Interviewer: An arginine sits on a strand of our target, the KEOPS complex Pcc1-like subunit from Halobacteriales, in a site that also spans a neighbouring helix. The binder is a nanobody, and both chains are numbered sequentially.

Target: MTRHATIRSTVPDPETIAEAIAPDNTDQIETAVDENEVQTTIERETTAGLRSTADDYAMNLSVAIEVAATANRHDTNERSDPTNT

Starting nanobody: QVQLQESGGGLVQAGGSLRLSCAASGRIFTFDLEGWYRQAPGKEREFVATIDSDGSTDYADSVKGRFTISRDNAKNTVYLQMNSLKPEDTAVYYCAASLVIIELDGEVIFGGLAYWGQGTQVTVSS

Folding the sequences together gives this model.
């Protein structure tokens, strides 16, 4: 029995985000764009496999969003110390 | 560096009210999902309420009709208004925020790059 997850985010440029993550998509992962939204559907056979795939994909999507947001800002106050707090 | 800071917790008698605040600082992006979780001693962290970027809200059955989540985008702050408090509401309350919304078999969860506050204690005396 297959299980399903949906991962979505509202972003200013969803096509750019979708293109950034598309190379990692498999037959079980489909990504679509609708106006200001990126939506991905994931299918897996087990709940554990579904959760793991969804977490990994959500992390990749979140990183892509952060990168795009940073690039659009062009902030000259960028810090040189990347340490986590 | 994104930081979430909860405030507004404290001791209150059953039937009373509290308003929790979660202020976000250091962000350069908009969160798609913000919410509150709570954890009582010896129990796992449980869902309380969420609000998404469209303003749509969701609540745990145990708090529906008593708790209200809201957001003030100008202040980068999310609120949890807690009315008709019960001793079983006693817990540490955590706010959370995420850039994405994950729905597993119909259940919304926080995953990916999620941010969490340090928590604020709410104690409801009988």
């Amino acid at each position: 029995m297959t299980r399903h997850a949906t991962i979505r985010s509202t972003v200013p440029d969803p096509e750019t985000i979708a293109e950034a993550i598309a190379p990692d998509n498999t037959d079980q992962i489909e990504t679509a764009v609708d106006e200001n939204e990126v939506q991905t559907t994931i299918e897996r056979e087990t709940t554990a496999g579904l959760r793991s795939t969804a977490d990994d994909y959500a992390m990749n999507l979140s990183v892509a969003i952060e990168v795009a947001a940073t690039a659009n800002r062009h902030d000259t106050n960028e810090r040189s110390d990347p340490t986590n707090t | 560096q994104v930081q979430l800071q909860e405030s507004g917790g404290g001791l209150v008698q059953a039937g009373g009210s509290l308003r929790l605040s979660c202020a976000a600082s250091g962000r350069i992006f908009t969160f798609d999902l913000e919410g509150w979780y709570r954890q009582a001693p010896g129990k796992e962290r449980e869902f309380v309420a969420t609000i998404d970027s469209d303003g749509s809200t969701d609540y745990a059955d145990s708090v529906k009709g008593r708790f209200t989540i809201s957001r003030d985008n100008a202040k980068n702050t999310v609120y949890l208004q807690m009315n008709s408090l019960k001793p079983e509401d006693t817990a540490v309350y955590y706010c959370a925020a995420s850039l994405v919304i994950i729905e597993l078999d119909g259940e919304v969860i926080f995953g990916g790059l999620a941010y969490w506050g340090q928590g604020t204690q709410v104690t409801v005396s009988s």

How do they meet?

Designer: Every structure and binding outcome here is computed, not measured. The binder's CDR3 runs along the strand bearing that arginine, target R8, pairing backbone to backbone while its hydrophobic side chains reach the helix. CDR1 touches both the strand's end and the helix. This design is our first reference, the best so far against which each trial is judged.

Interviewer: What does E103→D/G112→E do in CDR3?

Designer: It scores level with the reference and is not kept. The binder shifts pose: position 103 loses its backbone hydrogen bond to target T6, while E112 gains a salt bridge to target R3 and a hydrogen bond to target T47. Gain and loss may cancel.

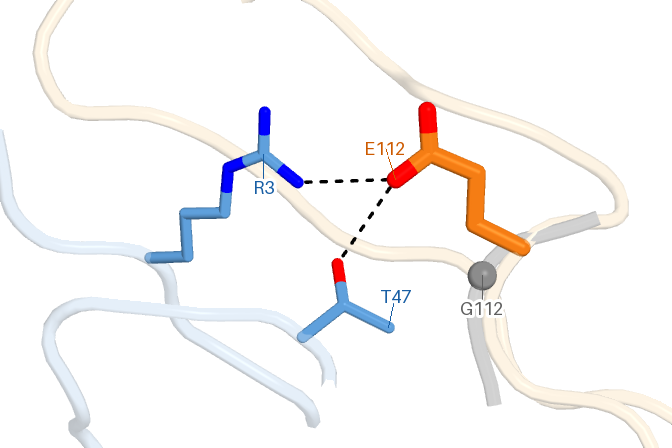
G112→E near target R3 and T47, with the old binder laid onto the new pose, the old side chain gray, the new orange and target residues blue. Dashes in these pictures mark polar contacts in a single prediction; the text goes by what most predictions agree on, which may be fewer bonds.

Interviewer: And I101→D/G112→V?

Designer: The modelled interaction gets weaker. D101 keeps the backbone bond to target R8 but loses isoleucine's packing there. V112 only grazes target M59, and binder V100 leaves target A58. Either substitution could be responsible.

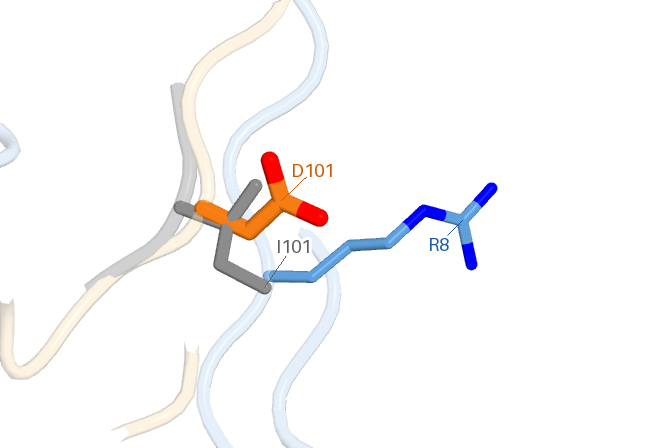
I101→D beside target R8.

Interviewer: What about V100→F?

Designer: It is predicted to be harmful. Valine rests against target I7, A58 and L61, and phenylalanine adds target S9 and S62. However, binder F29, D32 and I102 each lose a contact, so despite some gains elsewhere, the ring may unsettle the surrounding fit.

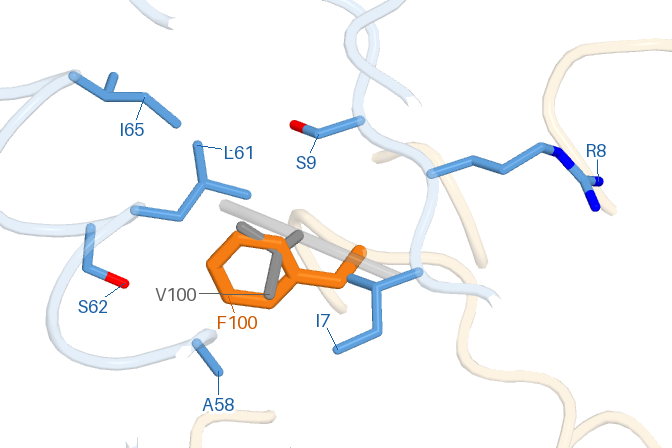
V100→F among target I7, S9, A58, L61 and S62.

Interviewer: How does I101→P fare?

Designer: It scores far below the reference, and no reliable pose emerges. Proline lacks an amide hydrogen and constrains the backbone, so it probably breaks the strand pairing that isoleucine makes with target R8.

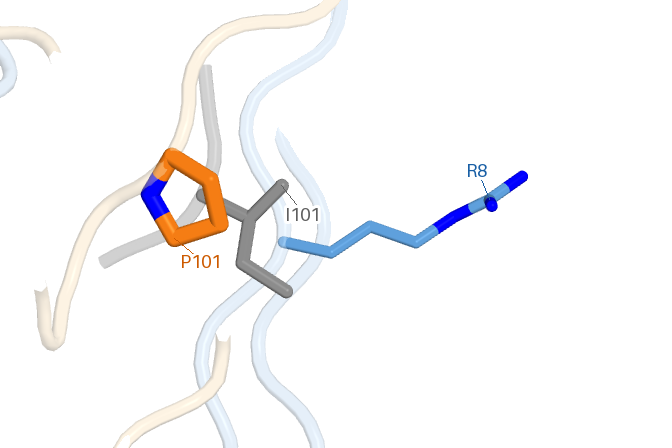
I101→P beside target R8.

Interviewer: What happens with D32→L in CDR1?

Designer: It is expected to reduce affinity. Aspartate hydrogen-bonds to target S9 and the backbone of target T10. A bulky hydrophobic group may suit that polar spot poorly, though the variant's placement is too uncertain to tell.

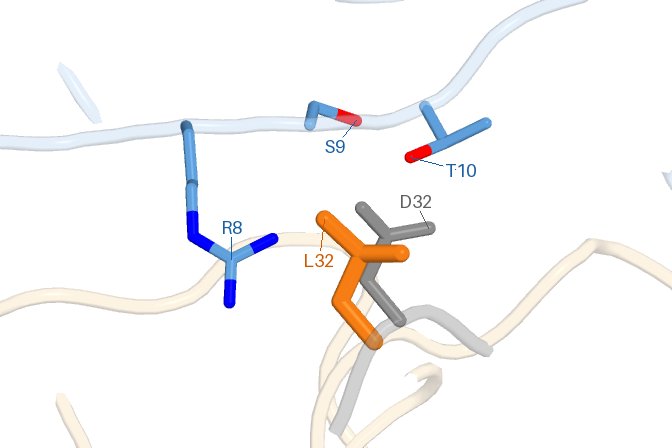
D32→L near target R8, S9 and T10.

Interviewer: And I102→F in CDR3?

Designer: That is predicted to be harmless, and the reference stays. Both side chains touch target I7, but the ring trades target A58 for A54 and D55, while binder V100 and L104 lose some packing. There seems to be room for a larger hydrophobe, without net benefit.

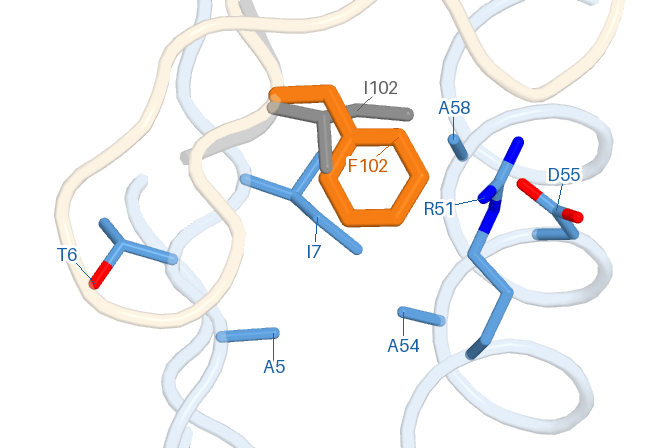
I102→F among target I7, A54, D55 and A58.

Interviewer: What comes of F29→L/D32→F?

Designer: The modelled interaction gets much weaker, with no dependable pose. The pair removes a ring lying against target E66 and A69 and replaces the aspartate bonded to target S9 and T10. This trial alone cannot divide the blame.

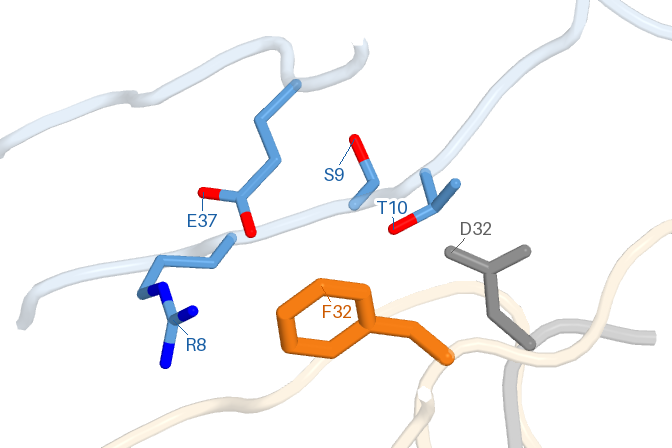
D32→F near target R8, S9, T10 and E37.

Interviewer: And D105→E/F110→W?

Designer: This pair scores above the reference and takes its place. E105 keeps the hydrogen bonds to target H4 and lies against target R3, where aspartate forms a salt bridge. W110 brushes target R51, whereas phenylalanine has no steady contact. These small differences don't explain the gain.

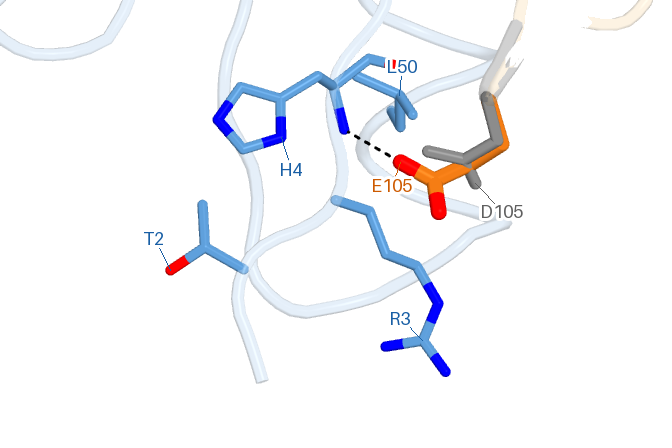
D105→E beside target R3 and H4.

Interviewer: On that background, what does F29→L do alone?

Designer: Predicted binding is about unchanged, so F29 stays. Leucine lets go of target E66 and A69, but binder I28 moves against that glutamate, perhaps compensating. This suggests that D32→F is the costlier half of the earlier pair.

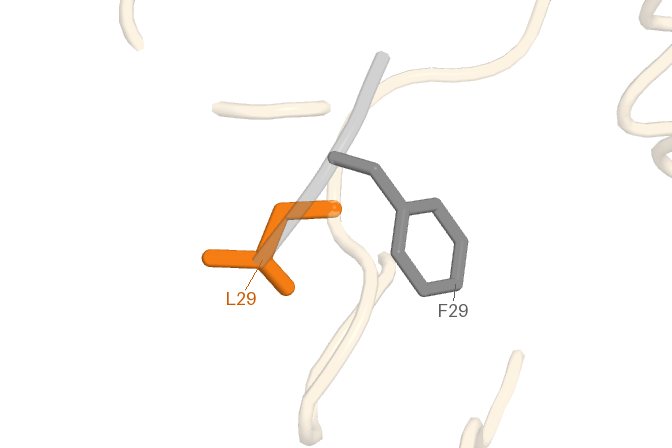
F29→L, with the old binder laid onto the new pose and no target residue close enough to draw.

Interviewer: How about L104→D/L113→Y?

Designer: It is expected to reduce affinity sharply, and the binder cannot be placed reliably. In the reference, L104 lies against target L50 and R51, and L113 against target M59, S62 and E66. Putting a charge in leucine's place is plausibly costly, but neither substitution is isolated.

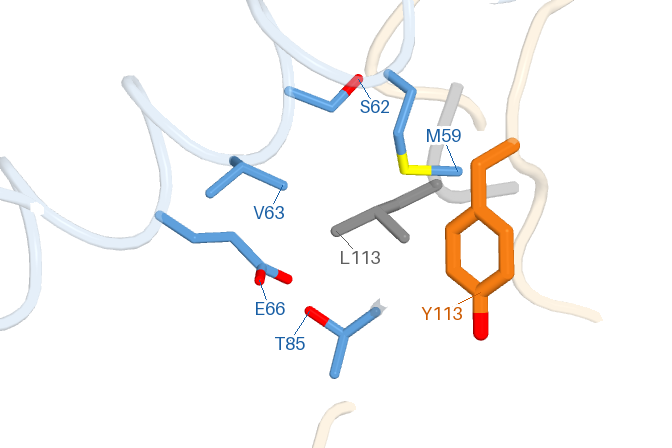
L113→Y near target M59, S62 and E66, with the variant laid onto the earlier design's pose.

Interviewer: What does D32→N do?

Designer: It scores alongside the reference and is not adopted. Asparagine keeps the hydrogen bond to the backbone of target T10 and makes one to target S9. The negative charge therefore appears dispensable here.

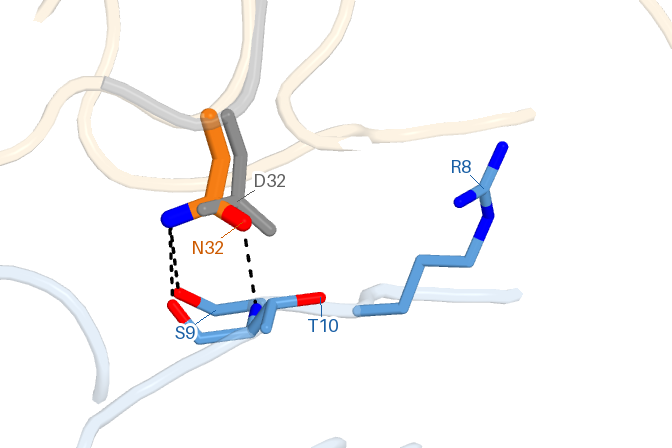
D32→N near target R8, S9 and T10.

Interviewer: And L99→T/G112→F?

Designer: Together they are predicted to be harmful. Threonine retains the backbone bond to target S9 but loses leucine's packing against target S62, I65 and E66. F112 reaches target D55 and M59, while binder L113 loses its packing against target S62. The lost helix contacts may outweigh the new ones.

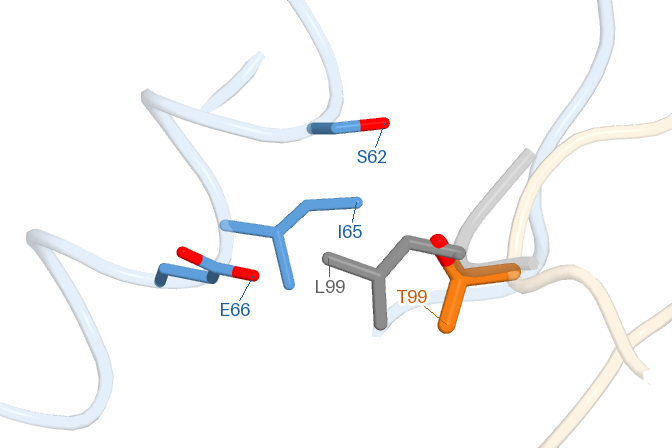
L99→T near target S62, I65 and E66.

Interviewer: What about G112→A/L113→Y?

Designer: The modelled interaction holds steady, and the reference stands. A112 skims target D55. Y113 keeps only target M59, giving up the contacts with target S62 and E66. Since tyrosine is tolerated here, L104→D becomes the likelier cause of the earlier large drop.

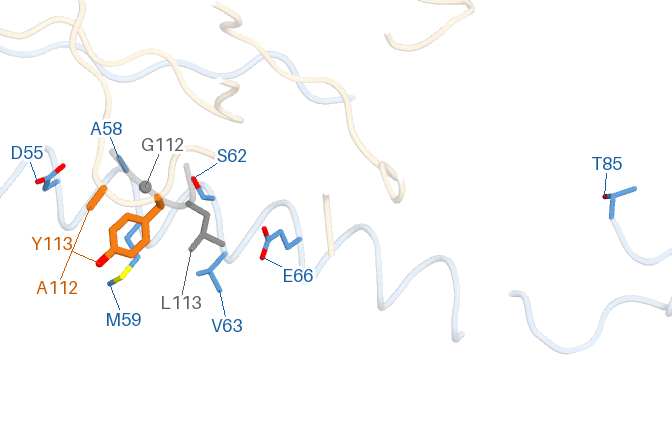
G112→A/L113→Y near target D55, M59, S62 and E66.

Interviewer: How does I28→F/L104→Q fare?

Designer: It scores far below the reference, without a trustworthy pose. Binder I28 has no steady contact to lose, whereas L104 rests on target L50 and R51. Both polar replacements at 104 accompany large predicted losses, suggesting a need for a hydrophobe, although neither comes alone.

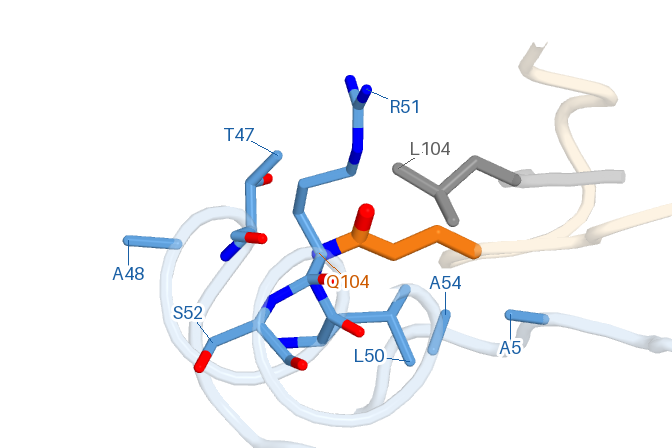
L104→Q near target A5, L50 and R51, with the variant laid onto the earlier design's pose.

Interviewer: And D32→P/I101→D?

Designer: The pair is expected to enhance affinity and becomes the reference. D101 keeps its backbone bond to target R8 and adds a salt bridge, as binder E103 loses its own bridge to that arginine. P32 gives up the hydrogen bond to target T10 and only grazes the strand. Meanwhile, binder T30 settles against target T10, and binder S53 and D54 gain a hydrogen bond and a salt bridge, respectively, to target R8. Because I101→D also appears in a losing pair, its value may depend on the accompanying substitution.

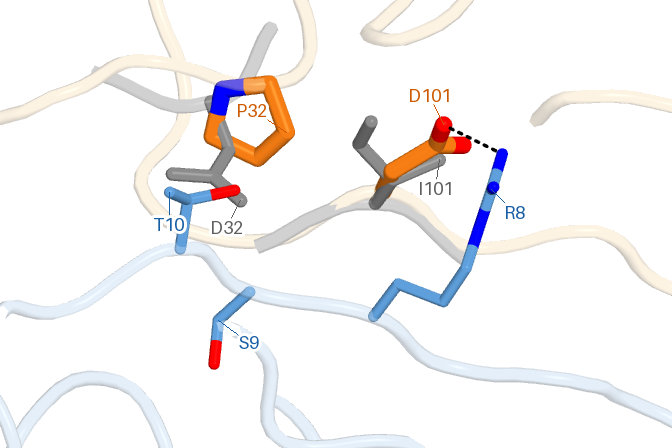
D32→P/I101→D near target R8, S9 and T10.

Interviewer: What does D101→E do from there?

Designer: The modelled interaction gets stronger, and the substitution is kept. Glutamate preserves both the backbone bond and the salt bridge with target R8. Binder V100 regains target A58, while binder S53 loses its bond to the arginine. The longer side chain may reach the charge while letting the loop sit better.

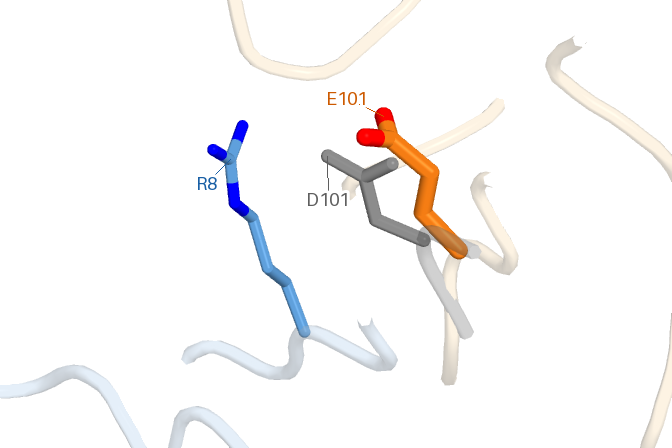
D101→E beside target R8.

Interviewer: Which design is best overall?

Designer: The one carrying D32→P/I101→E/D105→E/F110→W. It scores far above the start, with moderate confidence in its predicted interface.

Final nanobody: QVQLQESGGGLVQAGGSLRLSCAASGRIFTFPLEGWYRQAPGKEREFVATIDSDGSTDYADSVKGRFTISRDNAKNTVYLQMNSLKPEDTAVYYCAASLVEIELEGEVIWGGLAYWGQGTQVTVSS

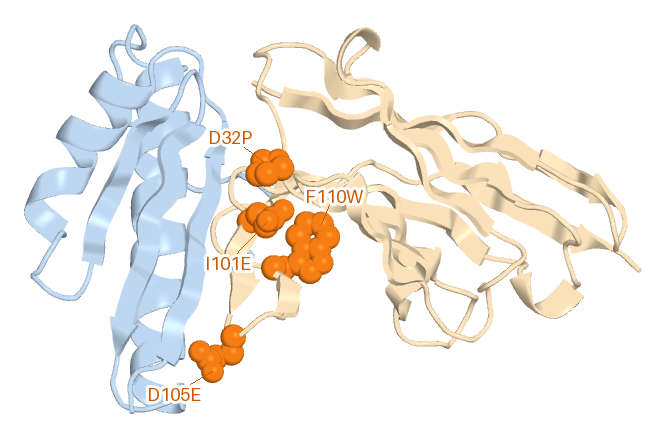
The whole final complex, with the target pale blue, the binder pale orange and side chains that differ from the start as orange spheres.

Interviewer: What does this target want from a binder?

Designer: The predictions favor a CDR3 that pairs with the target's strand, joining the backbones of binder 101, 103 and 105 to target R8, T6 and H4. They also favor acidic side chains around target R8, especially glutamate at binder 101, in a design with proline at 32. Binder E105 and W110 are predicted to help as a pair, with their separate roles unknown.

Toward the helix, the preference is for aliphatic side chains: leucine at binder 99 and 104, as inferred from paired substitutions, and valine at 100. Binder 29, 102 and 113 tolerate the other hydrophobic or aromatic residues tried. The things to avoid are proline at 101, phenylalanine at 100, bulky hydrophobes at 32 and, probably, polar residues at 99 or 104.